# Substitutions in an antibody Fv directed at an AsnC family transcriptional regulator

Target, an AsnC family transcriptional regulator from Paracoccaceae: MHCVFVQFRCTPGKTYEVARAIYDREIVSELFSTSGDWDLIAKVYIPADEDVGHYLSENLFGVPDIVRTLTTMTFKAF

Starting Fv, numbered sequentially along each chain, with HC (heavy) and LC (light) distinguishing its residues from the target's: VH: EVKLQESGPGLVAPSQSLSITCTVSGFSLSSYGINWVRQPPGKGLEWLGMIWPFGDAVYNSALKSRLSISKDNSKSQVFLKMNSLQTDDTARYYCARKNYGSDGTLTIYWGQGTSVTVSS VL: DIELTQSPASLAVSLGQRATISCRASKSLDDLYASSLFWYQQKPGQPPKLLIYLDTKRASGVPDRFWGSGSGTDFTLNIHPVEEEDAATYYCQHRDKYTKTFGAGTKLEIK

Predicted starting complex, target first:
């Protein structure tokens, strides 16, 4: 499994609706609301045999009211 | 085609352990979570727990001390284990997977369930 | 954990009329982040079928004569017009990341 972090900018006023739809996908291990330019950050484990972009698009980015995303790949855990 | 199939022992004595296997096809267990639900005869539905694609599991708090959910991704199998069976554990046991379509609408795939009777 | 109380336990409705089924939560779902309310239909000898998810959204292939409404502690499933095929038991379910709880069910009969 590859660990990635996904940040979400949501339609204004829709952050909590987006959060519960993300949780309902049952693929996200952790989800937090954040301050600044992003509204949410998720920790997602991607199957090693999947393309990261394809997996996220099929399973997560279909949630309504996501305006933009930033996916941060990780390499080593300390 | 997405399919789920439960298999279990049918009849089990009280105080013994139950093992049920959910065998899946048409998808990878590393990509989707699996939920377990049971239904006693003539009674309502009870959620038992779930396992995420990454392998963590959560359980119904009332049953947590007796339940274990695990999986083998390479065999496409999810395992439900329950200890210390009593007669009120008699039920039909189901596994289920969520499916979000390309339009964002939800469907749930269910197995047919397997009947388990706890009796002397 | 959240407890769900469904009412009535059973009801009989004439063809073409409205059926209204209530689900009351022991705590406001507005106070719980990432909580949602689902509705299921179950006919004898079959697994449950999802009708409504995320409080008000219809599941794939569900006719628009089914709809969910409510917020906070009080939620309803409505069926209008009621058809013969709607004879079934209906369950509400609370869902969040860690907890899922079914109501006890409401049996709908066609009179």
């Amino acid at each position: 499994m590859h660990c990635v972090f996904v940040q979400f900018r949501c339609t204004p006023g829709k952050t909590y609706e987006v959060a519960r739809a993300i949780y309902d996908r049952e693929i996200v291990s952790e989800l937090f609301s954040t301050s600044g330019d992003w509204d949410l950050i998720a920790k997602v484990y991607i199957p090693a045999d999947e393309d990261v972009g394809h997996y996220l698009s099929e399973n997560l980015f279909g949630v309504p009211d996501i305006v933009r995303t930033l996916t941060t790949m990780t390499f080593k855990a300390f | 085609e997405v399919k789920l199939q439960e298999s279990g022992p049918g009849l089990v004595a009280p105080s013994q352990s139950l093992s049920i296997t959910c065998t899946v096809s048409g998808f990878s267990l590393s990509s989707y979570g699996i939920n377990w639900v049971r239904q006693p005869p003539g009674k309502g539905l009870e959620w038992l727990g779930m396992i995420w694609p990454f392998g963590d599991a959560v359980y119904n708090s009332a049953l947590k001390s007796r339940l274990s959910i695990s999986k083998d991704n390479s065999k496409s199998q999810v395992f439900l284990k329950m200890n210390s069976l009593q007669t009120d554990d008699t039920a039909r046991y189901y596994c289920a997977r969520k499916n979000y379509g390309s339009d964002g609408t939800l469907t749930i795939y269910w197995g047919q369930g397997t009947s388990v009777t706890v009796s002397s | 954990d959240i407890e769900l109380t469904q009412s009535p336990a059973s009801l009989a409705v004439s063809l073409g009329q409205r059926a209204t089924i209530s689900c009351r939560a022991s705590k406001s779902l507005d106070d719980l982040y990432a909580s949602s309310l689902f509705w299921y239909q179950q006919k004898p000898g079959q697994p449950p079928k999802l009708l409504i998810y995320l409080d008000t959204k219809r599941a794939s292939g569900v006719p628009d004569r089914f709809w969910g409404s409510g917020s906070g502690t009080d939620f309803t499933l409505n069926i209008h017009p009621v058809e013969e095929e709607d004879a079934a038991t209906y369950y509400c379910q609370h869902r969040d990341k860690y907890t899922k709880t079914f109501g006890a069910g409401t049996k709908l009969e066609i009179k």

All structures and binding effects came from computed models of the complex, not from measurement.

## HC P53A, LC Y33F and LC D55L

When HC P53A, LC Y33F and LC D55L were introduced, predicted affinity fell sharply. LC Phe33 reached beyond Tyr16 to Ala19, Tyr23 and Leu31, but HC Ala53 lost the proline's packing against Ile27, and LC Leu55 could not form the aspartate's salt bridge to Arg20. Either loss may have outweighed the added contacts. The starting Fv remained the working design.

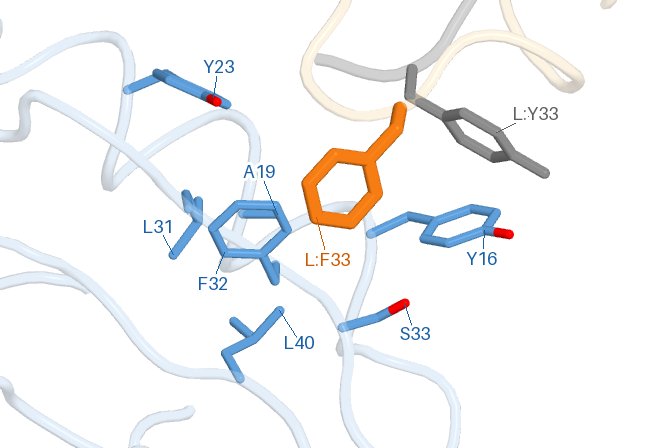
LC Y33F near Tyr16, Ala19, Tyr23 and Leu31, with the old side chain gray, the new one orange and target residues blue. Dashes in these pictures mark polar contacts in a single prediction; the description keeps to bonds found in a majority of the models.

## HC S31A, HC M50F and LC A34G

With HC S31A, HC M50F and LC A34G, computed affinity was roughly maintained. HC Ala31 kept the hydrogen bond to Tyr55, which used the binder's backbone, and HC Phe50 lay against Glu26 as methionine had. LC Gly34 gave up most contact with Arg20 and Tyr23, and HC Asn35 lost its bond to Glu26, at little net cost. The mutant was not adopted.

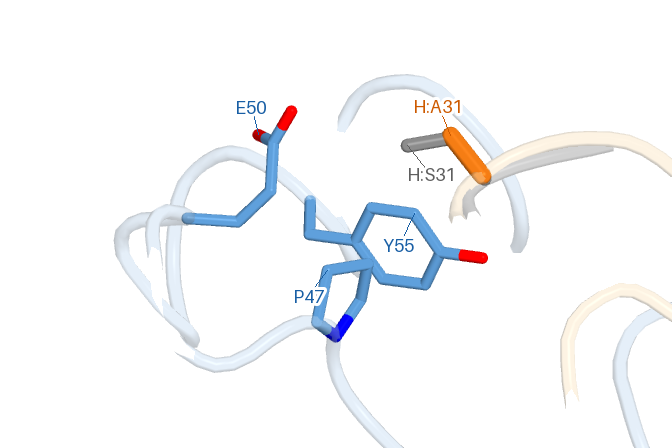
HC S31A beside Pro47, Glu50 and Tyr55.

## HC Y100V, LC S35K and LC F38L

HC Y100V, LC S35K and LC F38L had little effect on modelled binding and were not kept. HC Val100 still rested against Arg25 but lacked the hydroxyl to bond with Asp24. LC Lys35 preserved the backbone bond to Arg20, while LC Leu38 lost a marginal contact with Asp24. New hydrogen bonds to Arg25 and Arg20 elsewhere may have compensated.

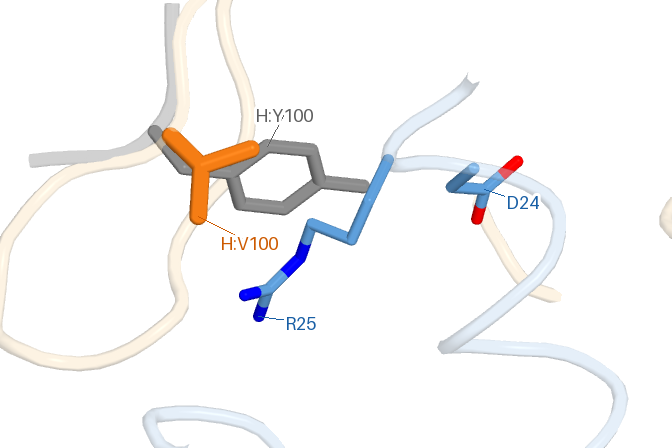
HC Y100V beside Asp24 and Arg25.

## HC N35K, LC A34W and LC K97M

The prediction for HC N35K, LC A34W and LC K97M was a large loss of affinity, and they were discarded. HC Lys35 turned a hydrogen bond to Glu26 into a salt bridge, but LC Lys100 lost its own bridge there. Bulky LC Trp34 exchanged Arg20 and Tyr23 for Ala19 and Leu31. LC Met97 stayed against Tyr23, adding a backbone bond, but lost the lysine's bond to the Ser29 backbone.

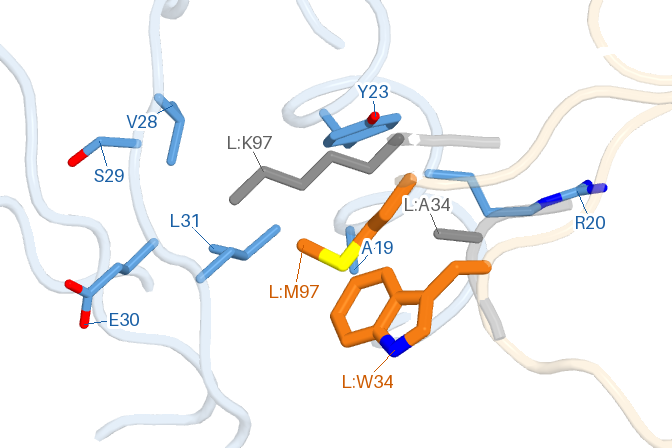
LC K97M and LC A34W near Ala19, Arg20, Tyr23, Ser29 and Leu31.

## HC F54L and LC Y33G

The computed verdict on HC F54L and LC Y33G was greatly reduced binding. HC Phe54 had covered Val28, Ser29 and Tyr45, whereas leucine reached only Tyr45, and LC Gly33 abandoned Tyr16. Removing both aromatic rings probably left too little surface buried, and the working design stood.

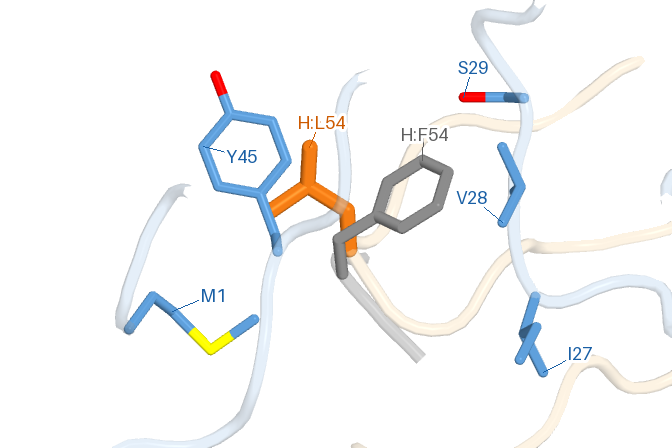
HC F54L near Val28, Ser29 and Tyr45.

## HC K98R, LC Y33I and LC S36N

When HC K98R, LC Y33I and LC S36N were made, predicted affinity held. In CDR-H3, HC Arg98 conserved the charge and the salt bridges to Asp24 and Glu26, though not the bond to the Asp24 backbone. LC Ile33 lost Tyr16, while LC Asn36 settled against Arg20 and HC Tyr32 bonded to Asn59. The Tyr16 contact thus seemed replaceable. None of the substitutions was retained.

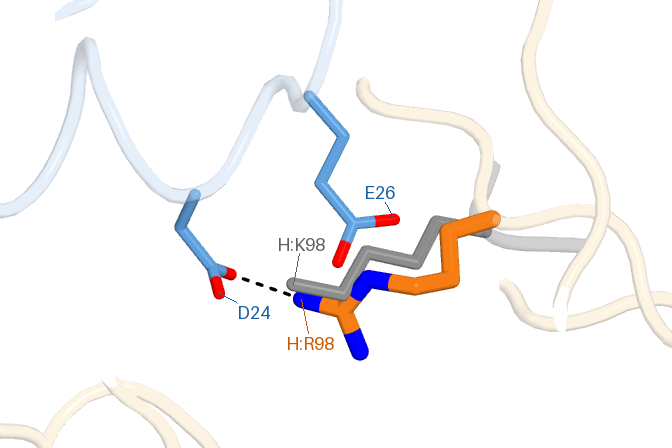
HC K98R beside Asp24 and Glu26.

## HC S30V, HC Y100Q and LC Y33E

With HC S30V, HC Y100Q and LC Y33E, modelled affinity stayed about level. HC Gln100 traded the Asp24 bond for bonds to Arg25 and the backbone of Ser57, Glu58, Leu60 and Gly62. HC Val30 remained against Pro47, and LC Glu33 left Tyr16. Lost CDR-H2 packing along Glu26 to Val28, or the cost of desolvating polar groups, may have cancelled the new bonds. The working design was unchanged.

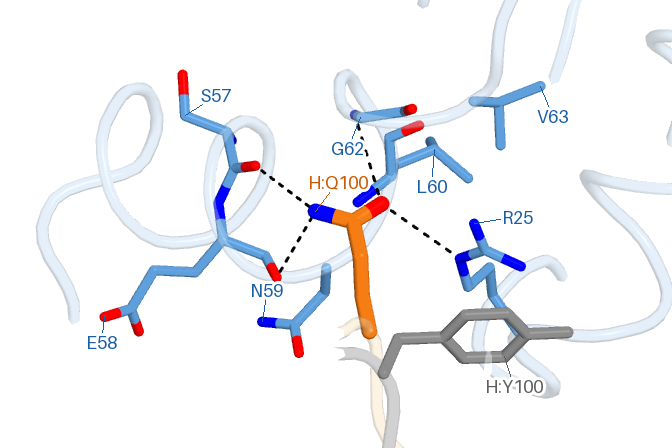
HC Y100Q near Arg25, Ser57, Glu58, Asn59, Leu60 and Gly62.

## HC S31D, HC K98R and LC F38L

HC S31D, HC K98R and LC F38L weakened predicted binding and were dropped. HC Asp31 kept the backbone bond to Tyr55 but placed a negative charge near Glu50. HC Arg98 bridged only to Asp24 here, and LC Leu38 made no stable contact. Since those two substitutions had each appeared in neutral mutants, repulsion from Glu50 was a plausible cause, though not an isolated one.

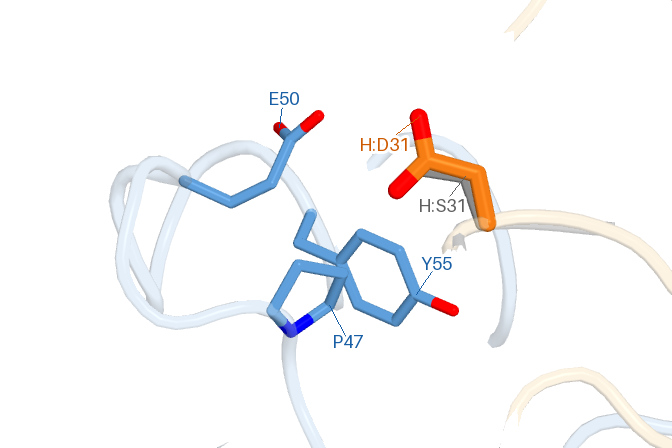
HC S31D beside Pro47, Glu50 and Tyr55.

## HC S31Y and LC K97L

For HC S31Y and LC K97L, the models pointed to a large loss of affinity. HC Tyr31 bonded to Glu50 and lay against Tyr55, but its backbone bond to Tyr55 disappeared. LC Leu97 retained Tyr23 yet had no amine to offer the Ser29 backbone. The lost bonds may have mattered more than the new contacts, and neither substitution was kept.

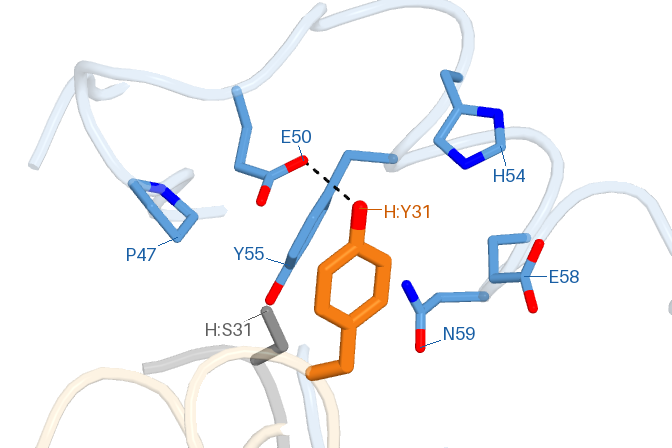
HC S31Y near Glu50, His54 and Tyr55.

## HC S30K and HC F54W

The verdict on HC S30K and HC F54W was essentially unchanged predicted binding. HC Lys30 met Pro47 as serine had. The larger ring of HC Trp54 added Ile27 to Val28, Ser29 and Tyr45, but HC Pro53 lost its packing there, so the contact may simply have changed hands. The pair was not adopted.

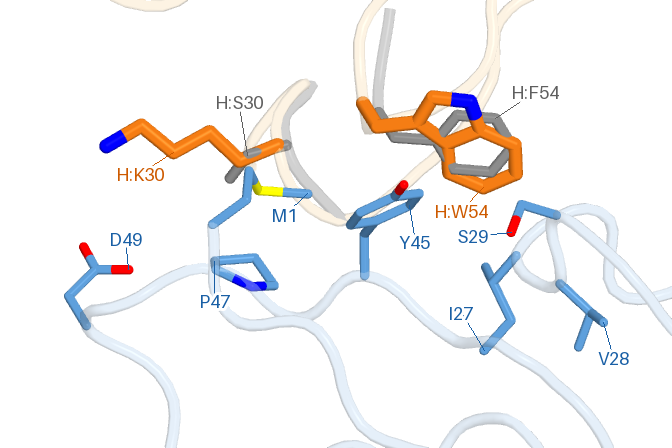
HC F54W and HC S30K near Ile27, Val28, Ser29, Tyr45 and Pro47.

## LC S36N and LC K100Y

When LC S36N and LC K100Y were introduced, computed affinity fell. LC Asn36 gained a hydrogen bond to Asp24, and LC Tyr100 replaced the lysine's salt bridge to Glu26 with a hydrogen bond. LC Arg95 also lost its bridge to Glu26, and HC Lys98 its bond to the Asp24 backbone. This wider disturbance around the acidic pair may explain the decline, and the mutant was set aside.

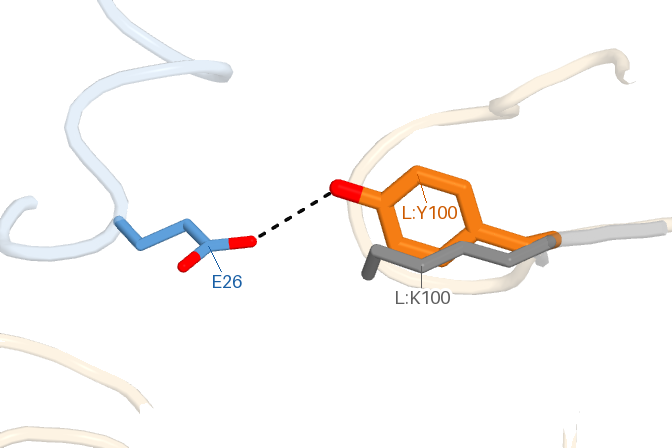
LC K100Y beside Glu26.

## HC K98D, LC S35D and LC R95Y

With HC K98D, LC S35D and LC R95Y, predicted affinity worsened greatly, and the mutant was rejected. The complex could not be modelled reliably, so its contacts were unknown. HC Lys98 and LC Arg95 had each bridged Asp24 and Glu26, while the LC Ser35 backbone had bonded to Arg20. Removing both cations and adding acids probably destroyed the charge complementarity.

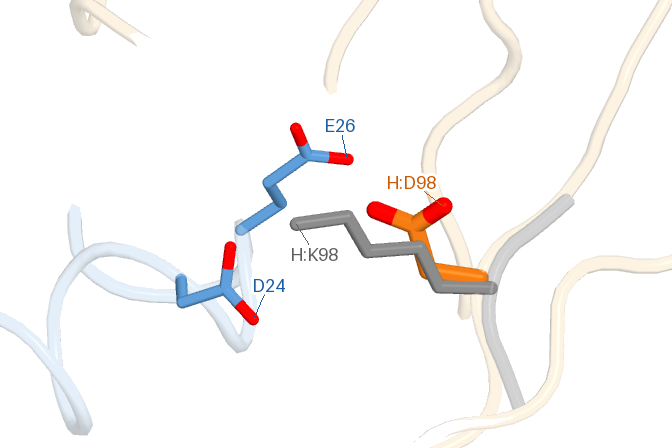
HC K98D superimposed on the working design's pose, beside Asp24 and Glu26.

## HC Y32T, HC W52R and LC A34Y

HC Y32T, HC W52R and LC A34Y weakened modelled binding and were not retained. HC Thr32 lost a slight contact with Asn59, and LC Tyr34 kept Tyr23 but not Arg20. Despite its charge, HC Arg52 only grazed Glu26, where tryptophan had packed. Bonds from HC Ser31 to Tyr55 and HC Asn35 to Glu26 also vanished, suggesting a poorer heavy-chain fit.

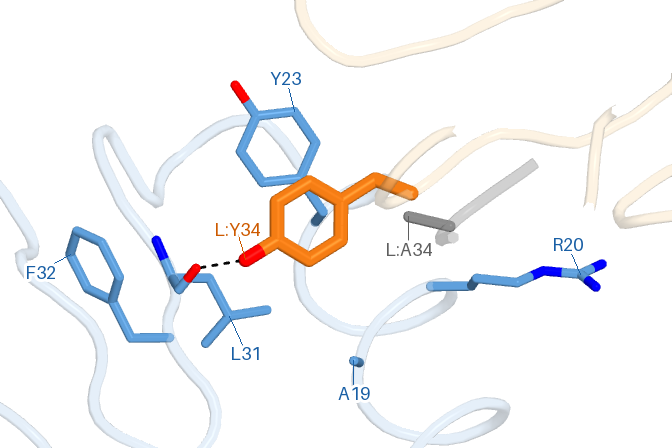
LC A34Y near Ala19, Arg20 and Tyr23.

## HC P53V, HC F54W and LC Y33F

The expected result of HC P53V, HC F54W and LC Y33F was a loss of affinity. HC Val53 contacted Met1 instead of Ile27, which HC Trp54 again covered. LC Phe33 shifted from Tyr16 to Tyr23, and LC Lys100 lost its bridge to Glu26. Proline may have helped to shape CDR-H2, since its replacement by alanine had also accompanied a decline. The working design stood.

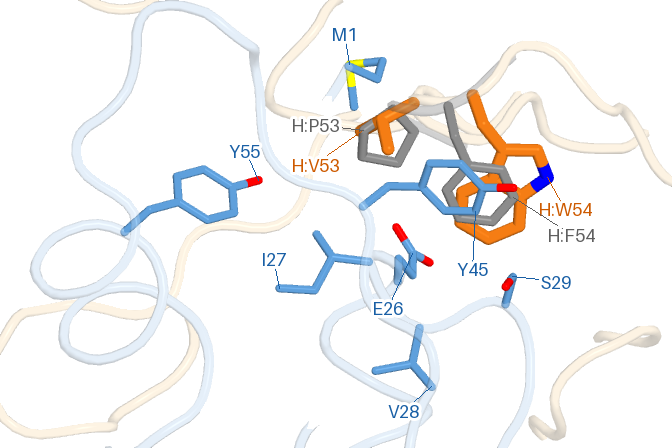
HC F54W and HC P53V near Met1, Ile27, Val28, Ser29 and Tyr45.

## HC Y32K and HC F54W

The computed verdict on HC Y32K and HC F54W was improved binding, and this mutant became the working design. In CDR-H1, flexible HC Lys32 hydrogen-bonded to Asn59, a helix residue the tyrosine had only brushed. HC Trp54 spanned Ile27, Val28, Ser29 and Tyr45. Tryptophan had brought no gain alongside HC S30K, which suggested a contribution from Lys32 of HC, although it was never tested alone.

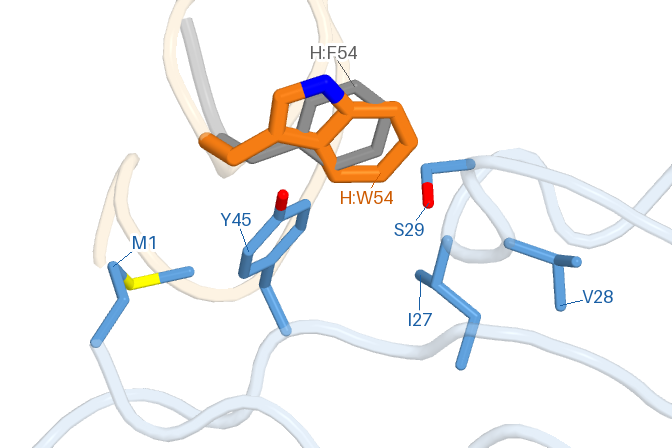
HC F54W near Ile27, Val28, Ser29 and Tyr45.

## HC G33A, HC G104D and LC Y33F

When HC G33A, HC G104D and LC Y33F were added, predicted affinity rose, and all three were carried forward. Where glycine had made no lasting contact, HC Asp104 formed a salt bridge to Arg25 and lay against Gly62 and Pro64. The methyl of HC Ala33 packed against Glu26, and LC Phe33 exchanged Tyr16 for Tyr23. Both the new charge pair and the closer packing could have helped.

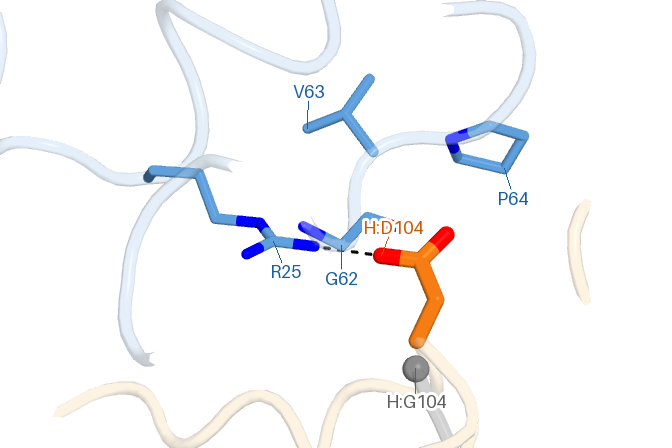
HC G104D near Arg25, Gly62, Val63 and Pro64.

## HC S30N, HC P53V and LC D55Q

With HC S30N, HC P53V and LC D55Q, modelled affinity worsened sharply, and none was kept. HC Asn30 stayed against Pro47, and HC Val53 leaned on Met1, which proline had scarcely reached. Neutral LC Gln55 lost the salt bridge to Arg20, while LC Ala34 lost Arg20 packing and LC Lys100 its Glu26 bridge. As in the first mutant, the proline and aspartate were removed together, so their contributions could not be separated.

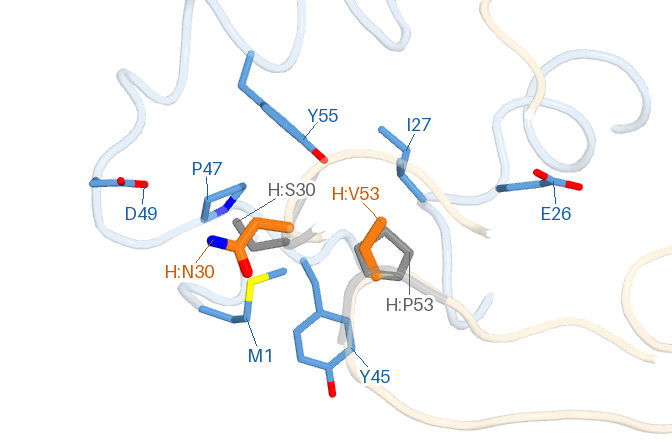
HC S30N and HC P53V near Met1, Ile27 and Pro47.

## HC W52Y, LC S35Q and LC K100L

HC W52Y, LC S35Q and LC K100L improved predicted binding and entered the working design. HC Tyr52 preserved aromatic packing against Glu26, but LC Gln35 lost the backbone bond to Arg20, and neither LC Leu100 nor HC Lys98 bridged to Glu26. HC Lys98 gained packing against Asp24, and LC Arg95 against Tyr23 and Asp24. With polar bonds lost, the contacts did not readily explain the gain.

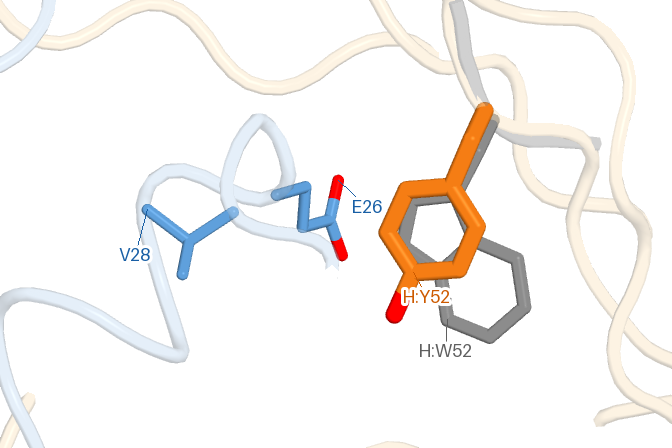
HC W52Y beside Glu26 and Val28.

## The resulting design and the target's preferences

The best design combined HC Y32K, G33A, W52Y, F54W and G104D with LC Y33F, S35Q and K100L. Its interface was modelled with confidence, and its predicted binding was far better than that of the starting Fv.

Final sequence: VH: EVKLQESGPGLVAPSQSLSITCTVSGFSLSSKAINWVRQPPGKGLEWLGMIYPWGDAVYNSALKSRLSISKDNSKSQVFLKMNSLQTDDTARYYCARKNYGSDDTLTIYWGQGTSVTVSS VL: DIELTQSPASLAVSLGQRATISCRASKSLDDLFAQSLFWYQQKPGQPPKLLIYLDTKRASGVPDRFWGSGSGTDFTLNIHPVEEEDAATYYCQHRDKYTLTFGAGTKLEIK

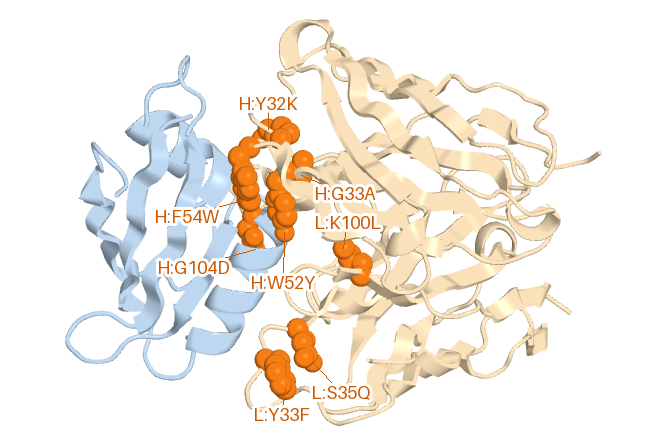
The final complex, with the target pale blue, the binder pale orange and side chains that differ from the start as orange spheres.

The predictions favored a binder centered on target Asp24 and Glu26, with positive side chains at HC 98 and LC 95, hydrogen bonds from HC Asn35 and HC Tyr100, and packing from HC Ala33, HC Met50 and an aromatic ring at HC 52. The further cation at LC 100 was dispensable. Around this center, they favored aspartates at LC 55 and HC 104 for Arg20 and Arg25, a large aromatic at HC 54 over Ile27 to Ser29 and Tyr45, and lysines at HC 32 and LC 97 for Asn59 and Tyr23.

Because substitutions were always combined, the features to avoid remained inferences. The models disfavored acids facing Asp24, Glu26 or Glu50, bulky rings at HC 31 or LC 34, leucine at HC 54, and replacement of HC Pro53, LC Asp55 or LC Lys97.